# A nanobody against a PqqD family chaperone

The target was a PqqD family peptide modification chaperone from Actinomycetota, or possibly one domain of that protein. The binding site spanned a set of strands, an acidic loop and the neighboring helices.

Target sequence: MKTADDRAVEWVDDEAVVLNPETGDLHYLNAQAAIVYALILEHGYEGGLAEARRMFGAEKGFEGQLAELLADMVERGLLVDG

Starting nanobody: EVQLVESGGGLVQPGGSLRLSCAASGFTINDYIMAWFRQAPGKEREGVSGIRVSRGSTYYADSVKGRFTISSDNAKNTVYLQMNSLRPEDTAVYYCARVRINDGKKFYINSVDYWGKGTLVTVSS

Here is the predicted structure of the unmutated complex.
Amino acid sequence: MKTADDRAVEWVDDEAVVLNPETGDLHYLNAQAAIVYALILEHGYEGGLAEARRMFGAEKGFEGQLAELLADMVERGLLVDG
Amino acid sequence: EVQLVESGGGLVQPGGSLRLSCAASGFTINDYIMAWFRQAPGKEREGVSGIRVSRGSTYYADSVKGRFTISSDNAKNTVYLQMNSLRPEDTAVYYCARVRINDGKKFYINSVDYWGKGTLVTVSS
């Protein structure tokens, strides 16, 4: 898995807006989702997830919420097969 | 029931200014991100600017930073796009859009769920 190319990311305070110019879609990511996405952008999929678990992993229900977020990112084209 | 009605488009010379309005009905803009997109002939629709109305937080595409300003007026339930220093490449149909927010979720992603009809902006000599 990797982040899709040609996505414009704008940080607005602690949140992010991701533009997909090929589809015209705009995706709003709240602060926690934006951090996970940014970590994957910076460190790659495996490295980004390791960092996200370090930051959030003690929180109740984190692994389930992360799995849902990653599935949502794939569905919306933010993550693709590497 | 949900409606987004854009206005303010027209013909303007390069270097000129226009102010677009997006009047919303059927919902309260304060609960949403409101955004402007544009589509030039023969090109993909692209995001221009957005505002998280409740926070006043704004974003801009690189191509319009410093020239365009998004703002809102809760009393009128309306979003504006002030466009200055217009260039021929800004010629497009401009669309208002609504993005749903789900405050309270730990991880939240959403996309546009309603589009306006668009208003044409032509920048030409």

Residues are numbered sequentially along each chain, with no antibody numbering scheme. All structures here, and all gains, losses and ties in binding, were computed rather than measured.

At the start, the binder's CDR2 lay across the target's Glu10, Val12 and Val17 and reached the acidic run of Asp13, Asp14 and Glu15. CDR3 ran along the target's Tyr28 and Asn30, with the binder's Phe107 and Ile109 against the helices.

## CDR3 and the helical face

When I33M, Y59M and F107S were introduced together, predicted binding became far looser. The binder's Ile33 had rested on the target's Tyr28, its Tyr59 had covered the strands, and its Phe107 had sat among the target's Ala33, Val36, Phe62 and Leu69. The variant could not be placed reliably. Trading a large ring for a small polar serine plausibly emptied a hydrophobic pocket, but any of the three changes could have contributed.

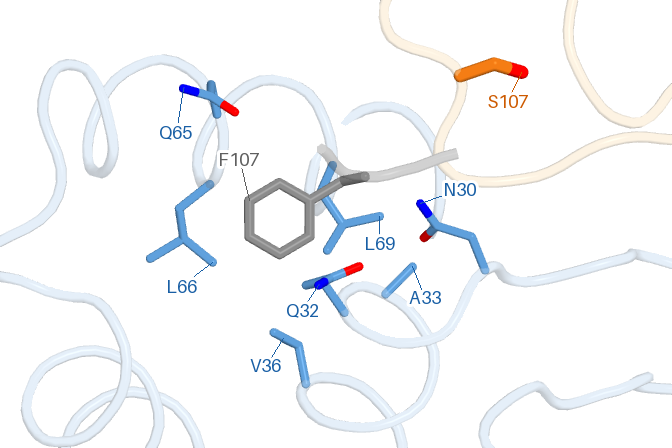
F107S laid onto the earlier pose, with the old side chain gray, the new one orange and target residues, including Ala33, Val36 and Leu69, blue. Only one of the repeated predictions is pictured each time, with dashes for its possible hydrogen bonds; the text counts only contacts that most of the models share.

The variant with D103S, K106T and F107M came back with higher predicted affinity. The binder's Met107 kept most of the ring's contacts, giving up the target's Val36 and reaching Leu66, as a flexible hydrophobic chain might. At binder position 106, threonine lost lysine's salt bridge to the target's Glu59 but hydrogen bonded to Gln65. The binder's Lys105 also paired with the target's Glu68, while position 103 made no lasting contact before or after. The credit could not be divided, and all three changes were carried forward in the best design so far.

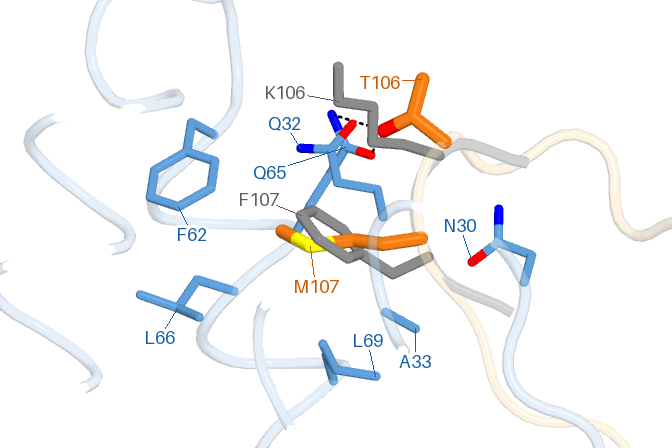
F107M and K106T beside the target's Asn30, Phe62, Gln65, Leu66 and Leu69.

## CDR2 and the strands

According to the model, S57G probably left recognition of the target intact. In the best design so far, the binder's Ser57 leaned on the target's Val12, which glycine only grazed. The salt bridge from the binder's Lys65 to the target's Glu10 also disappeared. Neither contact seemed essential in this setting, and the change was not kept.

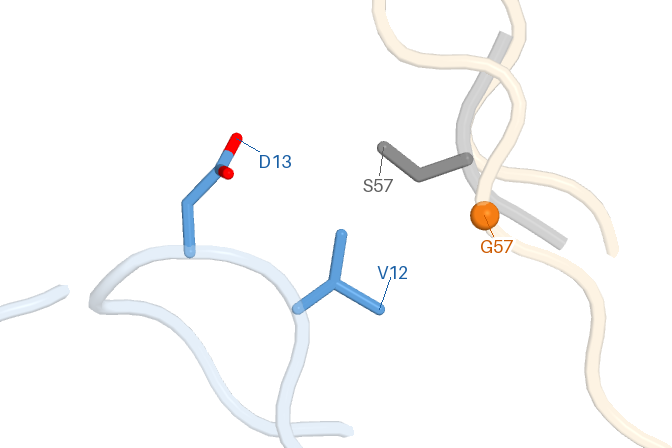
S57G near the target's Val12 and Asp13.

Introduced on its own, Y59F greatly improved predicted affinity. The binder's Phe59 kept tyrosine's contacts with the target's Glu10, Val12 and Val17 and added Leu26. Nearby, the binder's Ser57 shifted from the target's Val12 to a hydrogen bond with Asp13. Removing the hydroxyl probably let the ring settle onto this largely hydrophobic patch without burying a polar group. This became the best design so far.

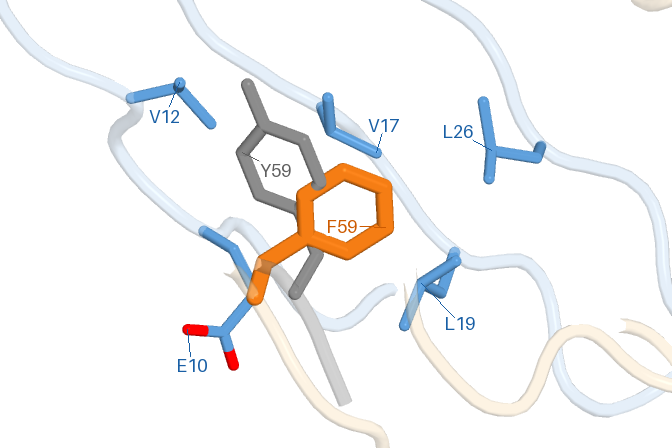
Y59F against the target's Glu10, Val12, Val17 and Leu26.

With F59M, modelled binding went down sharply. Methionine still touched the target's Glu10 and Val17 but lost Val12 and Leu26. Being hydrophobic was apparently not enough, and a broad, flat ring seemed to span the patch better than a narrow chain. Phe59 stayed.

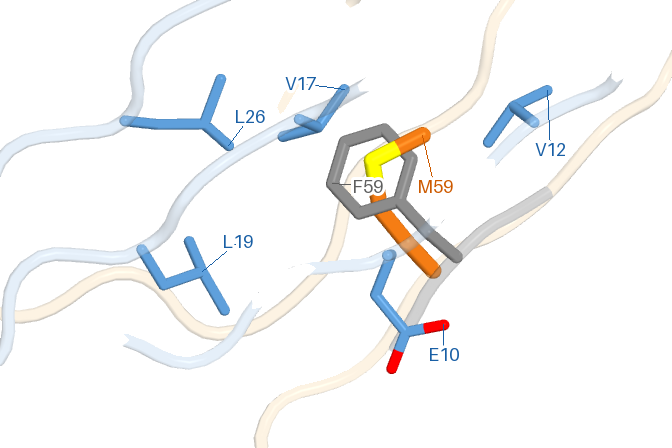
F59M beside the target's Glu10, Val12, Val17 and Leu26.

When A35E went into CDR1, the prediction was for much looser binding. Like alanine, glutamate only brushed the target's Leu26. Elsewhere, the binder's Arg55 lost its salt bridge to the target's Asp13, and its Ile101 came off Tyr28. A larger, charged group beside a leucine may have disturbed how the binder sat, and Ala35 was retained.

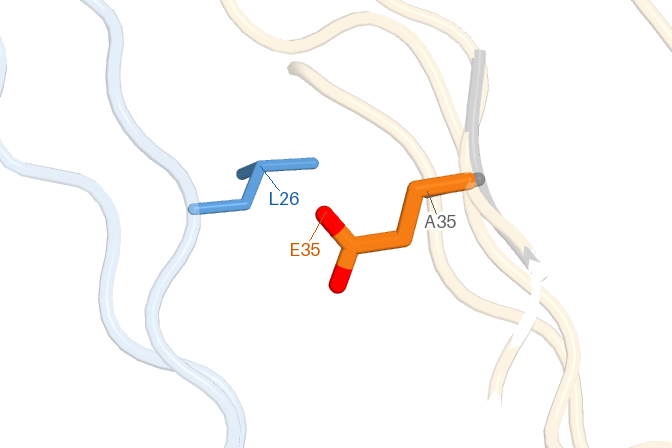
A35E near the target's Leu26, with the old binder laid onto the new pose.

## Arg52 and the CDR3 loop

The combination of R52H, T106S and M107V was flagged with a steep fall in predicted affinity. The binder's Arg52 had formed a salt bridge with the target's Glu15, whereas the shorter, mostly neutral histidine made only glancing contact. Val107 no longer reached the target's Phe62, Gln65 or Leu66. Ser106 kept a hydrogen bond to the target's Gln65 but lost the backbone one. Lost charge pairing and an underfilled pocket were both plausible causes, and the variant was dropped.

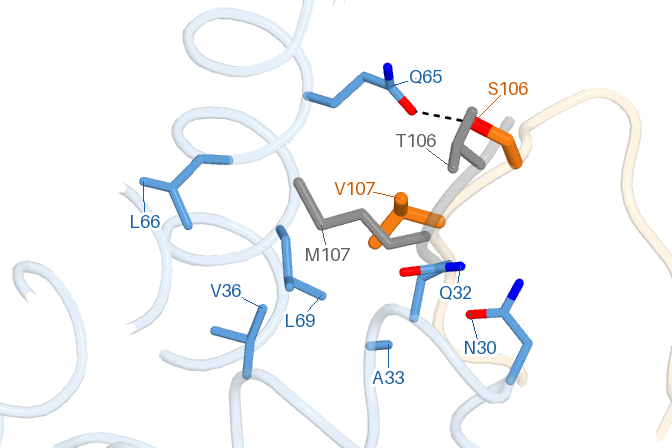
M107V and T106S near the target's Asn30, Gln65, Leu66 and Leu69.

In the model, R52K, V99G and T106K together probably impaired recognition severely. The binder's Lys52 preserved the bridge to the target's Glu15 and added contact with Tyr28. Lys106 regained the bridge to the target's Glu59 but gave up threonine's side-chain hydrogen bond to Gln65. Gly99 lost valine's faint contact with the target's Leu26 and Tyr28. These exchanges did not explain so large a loss, though glycine may have loosened the base of CDR3. None was kept.

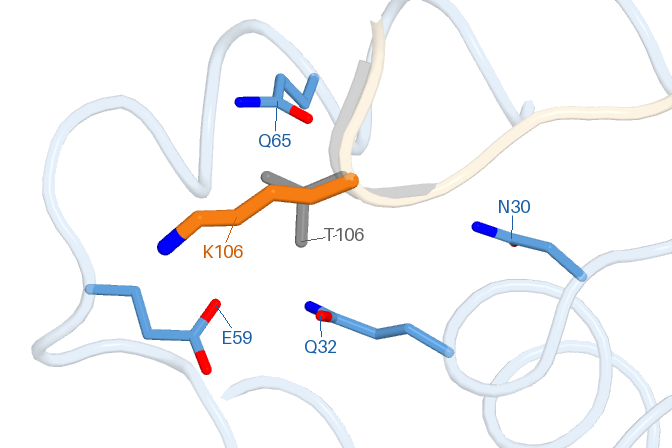
T106K among the target's Asn30, Gln32, Glu59 and Gln65.

Introduced together, R52K, I101L and N110S left predicted affinity about the same. The binder's Lys52 again paired with the target's Glu15, although its Arg55 lost bridges to Asp14 and Glu15. Leu101 rested on the target's Tyr28 as isoleucine had, and Ser110 kept asparagine's backbone hydrogen bond to that residue, a bond that needs no particular side chain. The result suggested that R52K was not the main problem in the previous variant. The best design so far was unchanged.

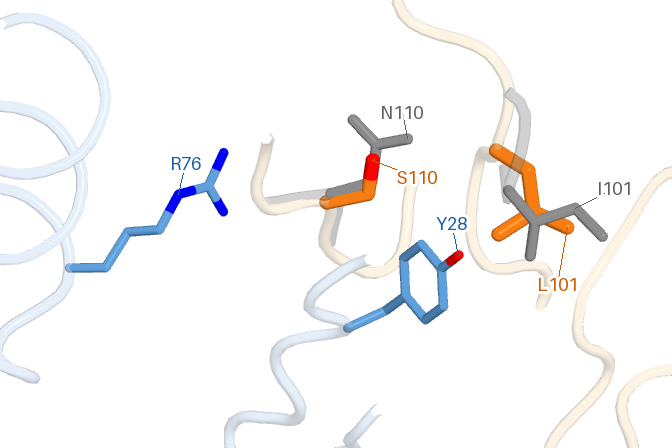
N110S and I101L with the target's Tyr28 and Arg76.

## CDR3 along the strand edge and helices

For F59N, I109N and N110M, predicted binding went down a long way. The model found no dependable arrangement for the complex. The binder's Ile109 had nestled among the target's Leu29, Leu69, Met73 and Arg76, and its Phe59 had covered the strand patch. Polar asparagine was probably a poor substitute at both sites, while the effect of methionine at 110 could not be separated. The variant was discarded.

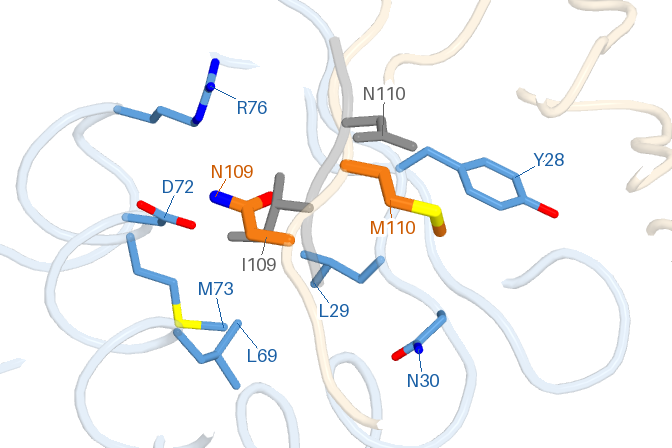
I109N and N110M near the target's Tyr28, Leu29, Leu69, Met73 and Arg76.

When K105F was introduced alone, much looser binding was predicted. The binder's Lys105 had formed a salt bridge with the target's Glu68, but phenylalanine merely skimmed Gln32 and Gln65. The binder's Thr106 also lost its hydrogen bonds to the target's Gln65, and its Ile101 left Tyr28. This polar edge seemed to offer a ring little in return for the lost charge, so lysine stayed.

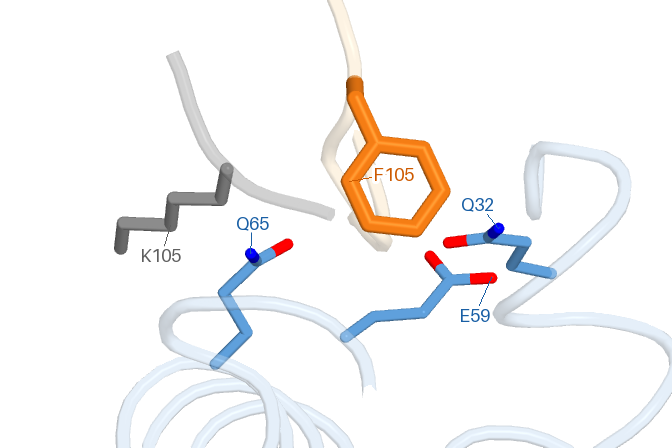
K105F near the target's Gln32, Glu59 and Gln65, with the old binder laid onto the new pose.

The variant carrying F59L, Y108L and I109W came back with far lower predicted affinity and was set aside. It had no trustworthy pose from which to read new contacts. The changes removed the binder's ring from the strand patch and another from beside the target's Tyr28 and Asn30. Tryptophan may also have been too bulky for the space Ile109 had filled.

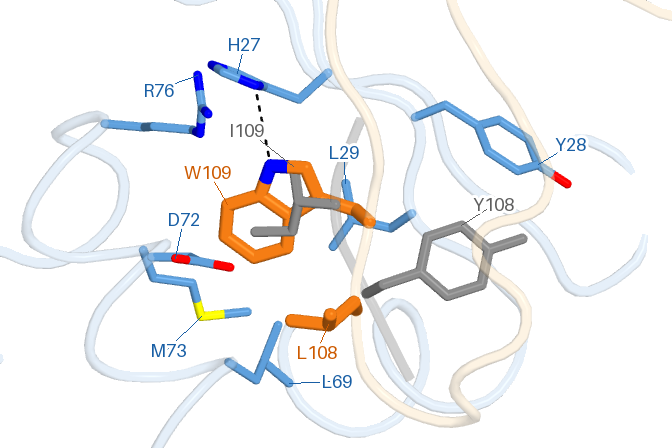
I109W and Y108L beside the target's Tyr28, Leu29, Leu69, Met73 and Arg76.

By the model's estimate, Y108L alone probably impaired recognition greatly. Leucine kept tyrosine's contacts with the target's Tyr28 and Asn30, including the backbone hydrogen bonds, so the differences appeared next door. The binder's Lys105 and Thr106 lost their links to the target's Glu68 and Gln65, moving to Asn30 and Gln32 respectively. Tyr108 may have held the loop in a shape that served its neighbors, and it was retained.

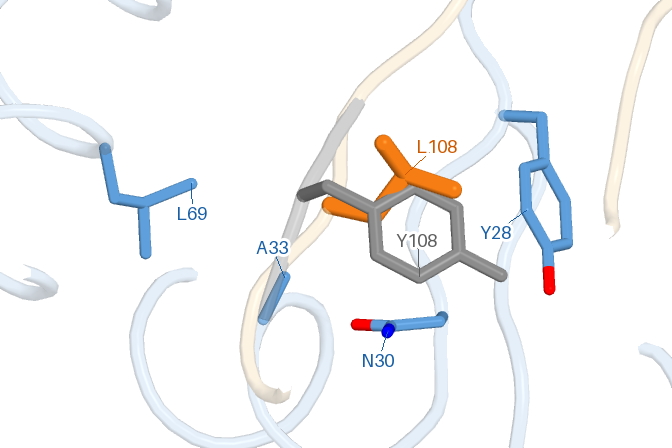
Y108L beside the target's Tyr28, Asn30, Ala33 and Leu69.

## Leu26, the acidic loop and the CDR3 contacts

Introduced into the binder, A35I compromised predicted affinity. Isoleucine made firmer contact with the target's Leu26 than alanine had, but the binder's Phe59 lost its own contact there. Since glutamate had also fared poorly, position 35 seemed to have little room for a larger side chain, whether charged or hydrophobic. Alanine stayed.

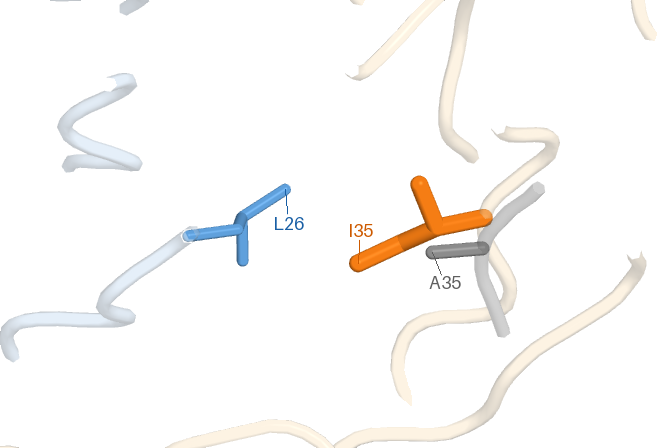
A35I next to the target's Leu26.

With S57L, M107D and Y108E, modelled binding dropped steeply. No convincing pose emerged, and the changes were not kept. Leucine could not offer serine's hydrogen bond to the target's Asp13, aspartate put a charge where the binder's Met107 had met hydrophobic residues, and glutamate replaced the Tyr108 ring. Extra negative charge was also likely to be unwelcome against an acidic target.

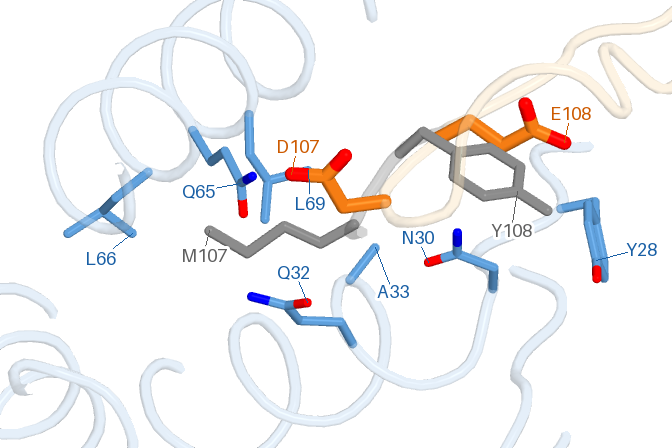
M107D and Y108E near the target's Tyr28, Asn30, Ala33, Leu66 and Leu69.

When S57D was introduced, the model predicted far looser binding. The binder's Ser57 had hydrogen bonded to the target's Asp13. Aspartate instead touched Val12 and brought its negative charge close to Asp13, even as a similar close approach between the binder's Asp62 and the target's Glu10 disappeared. Because glycine had been tolerated earlier, repulsion was a likelier cause than the loss of serine itself. Ser57 remained.

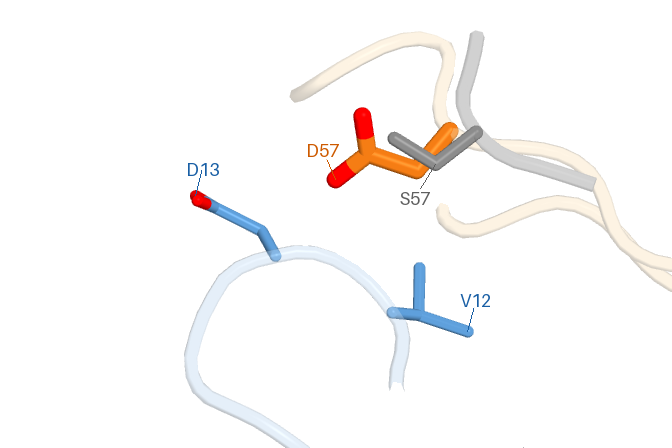
S57D beside the target's Val12 and Asp13.

The combination of S57K, Y108M and I109P was flagged with a large drop in predicted affinity and was not kept. Its position on the target was too uncertain to interpret. Lysine might have suited the acidic loop, but any benefit was hidden by its companions. Methionine removed the binder's Tyr108 ring, and proline may have bent the backbone between positions 108 and 110, both of which had hydrogen bonded to the target.

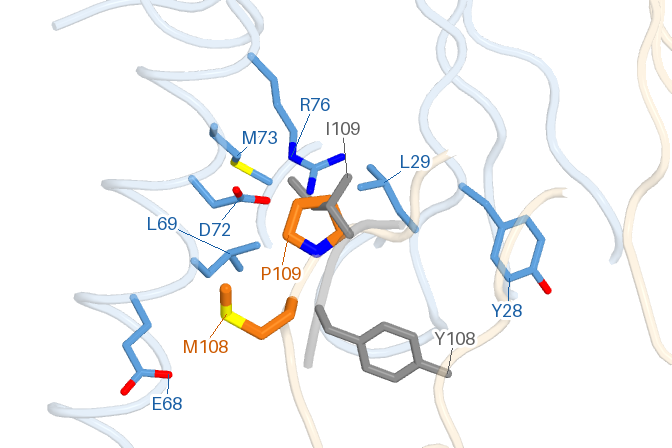
I109P and Y108M near the target's Tyr28, Leu29, Leu69, Met73 and Arg76.

## What this target wants

The best design overall carried Y59F, D103S, K106T and F107M. It was predicted to bind far better than the starting nanobody, with a confidently modelled interface.

Final sequence: EVQLVESGGGLVQPGGSLRLSCAASGFTINDYIMAWFRQAPGKEREGVSGIRVSRGSTFYADSVKGRFTISSDNAKNTVYLQMNSLRPEDTAVYYCARVRINSGKTMYINSVDYWGKGTLVTVSS

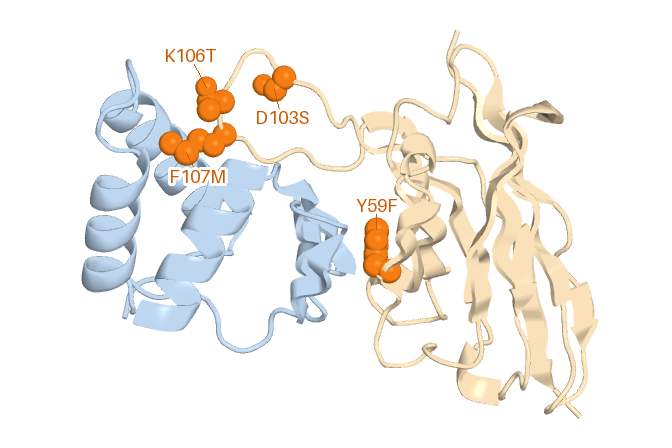
The final complex, with the target pale blue, the binder pale orange and side chains that differ from the start as orange spheres.

On the strands, the predictions favored phenylalanine at binder position 59, spanning the target's Val12, Val17 and Leu26, with a small alanine at binder position 35. Toward the acidic loop, they favored a positive residue at binder position 52 and a small, uncharged one at 57. The binder's Arg55 also paired with that loop but was never varied.

In CDR3, the predictions favored Lys105 facing the target's Glu68, and Tyr108 beside the target's Tyr28 and Asn30. They also pointed to threonine at 106 for hydrogen bonding, a long hydrophobic side chain at 107 and isoleucine at 109 against the helices, although those positions were only changed in combinations. Binder positions 101 and 110 appeared to accept conservative swaps.

The predictions argued against negative charge near the target's Asp13, extra bulk at binder position 35, and replacing either the Lys105 charge or the rings at binder positions 59 and 108.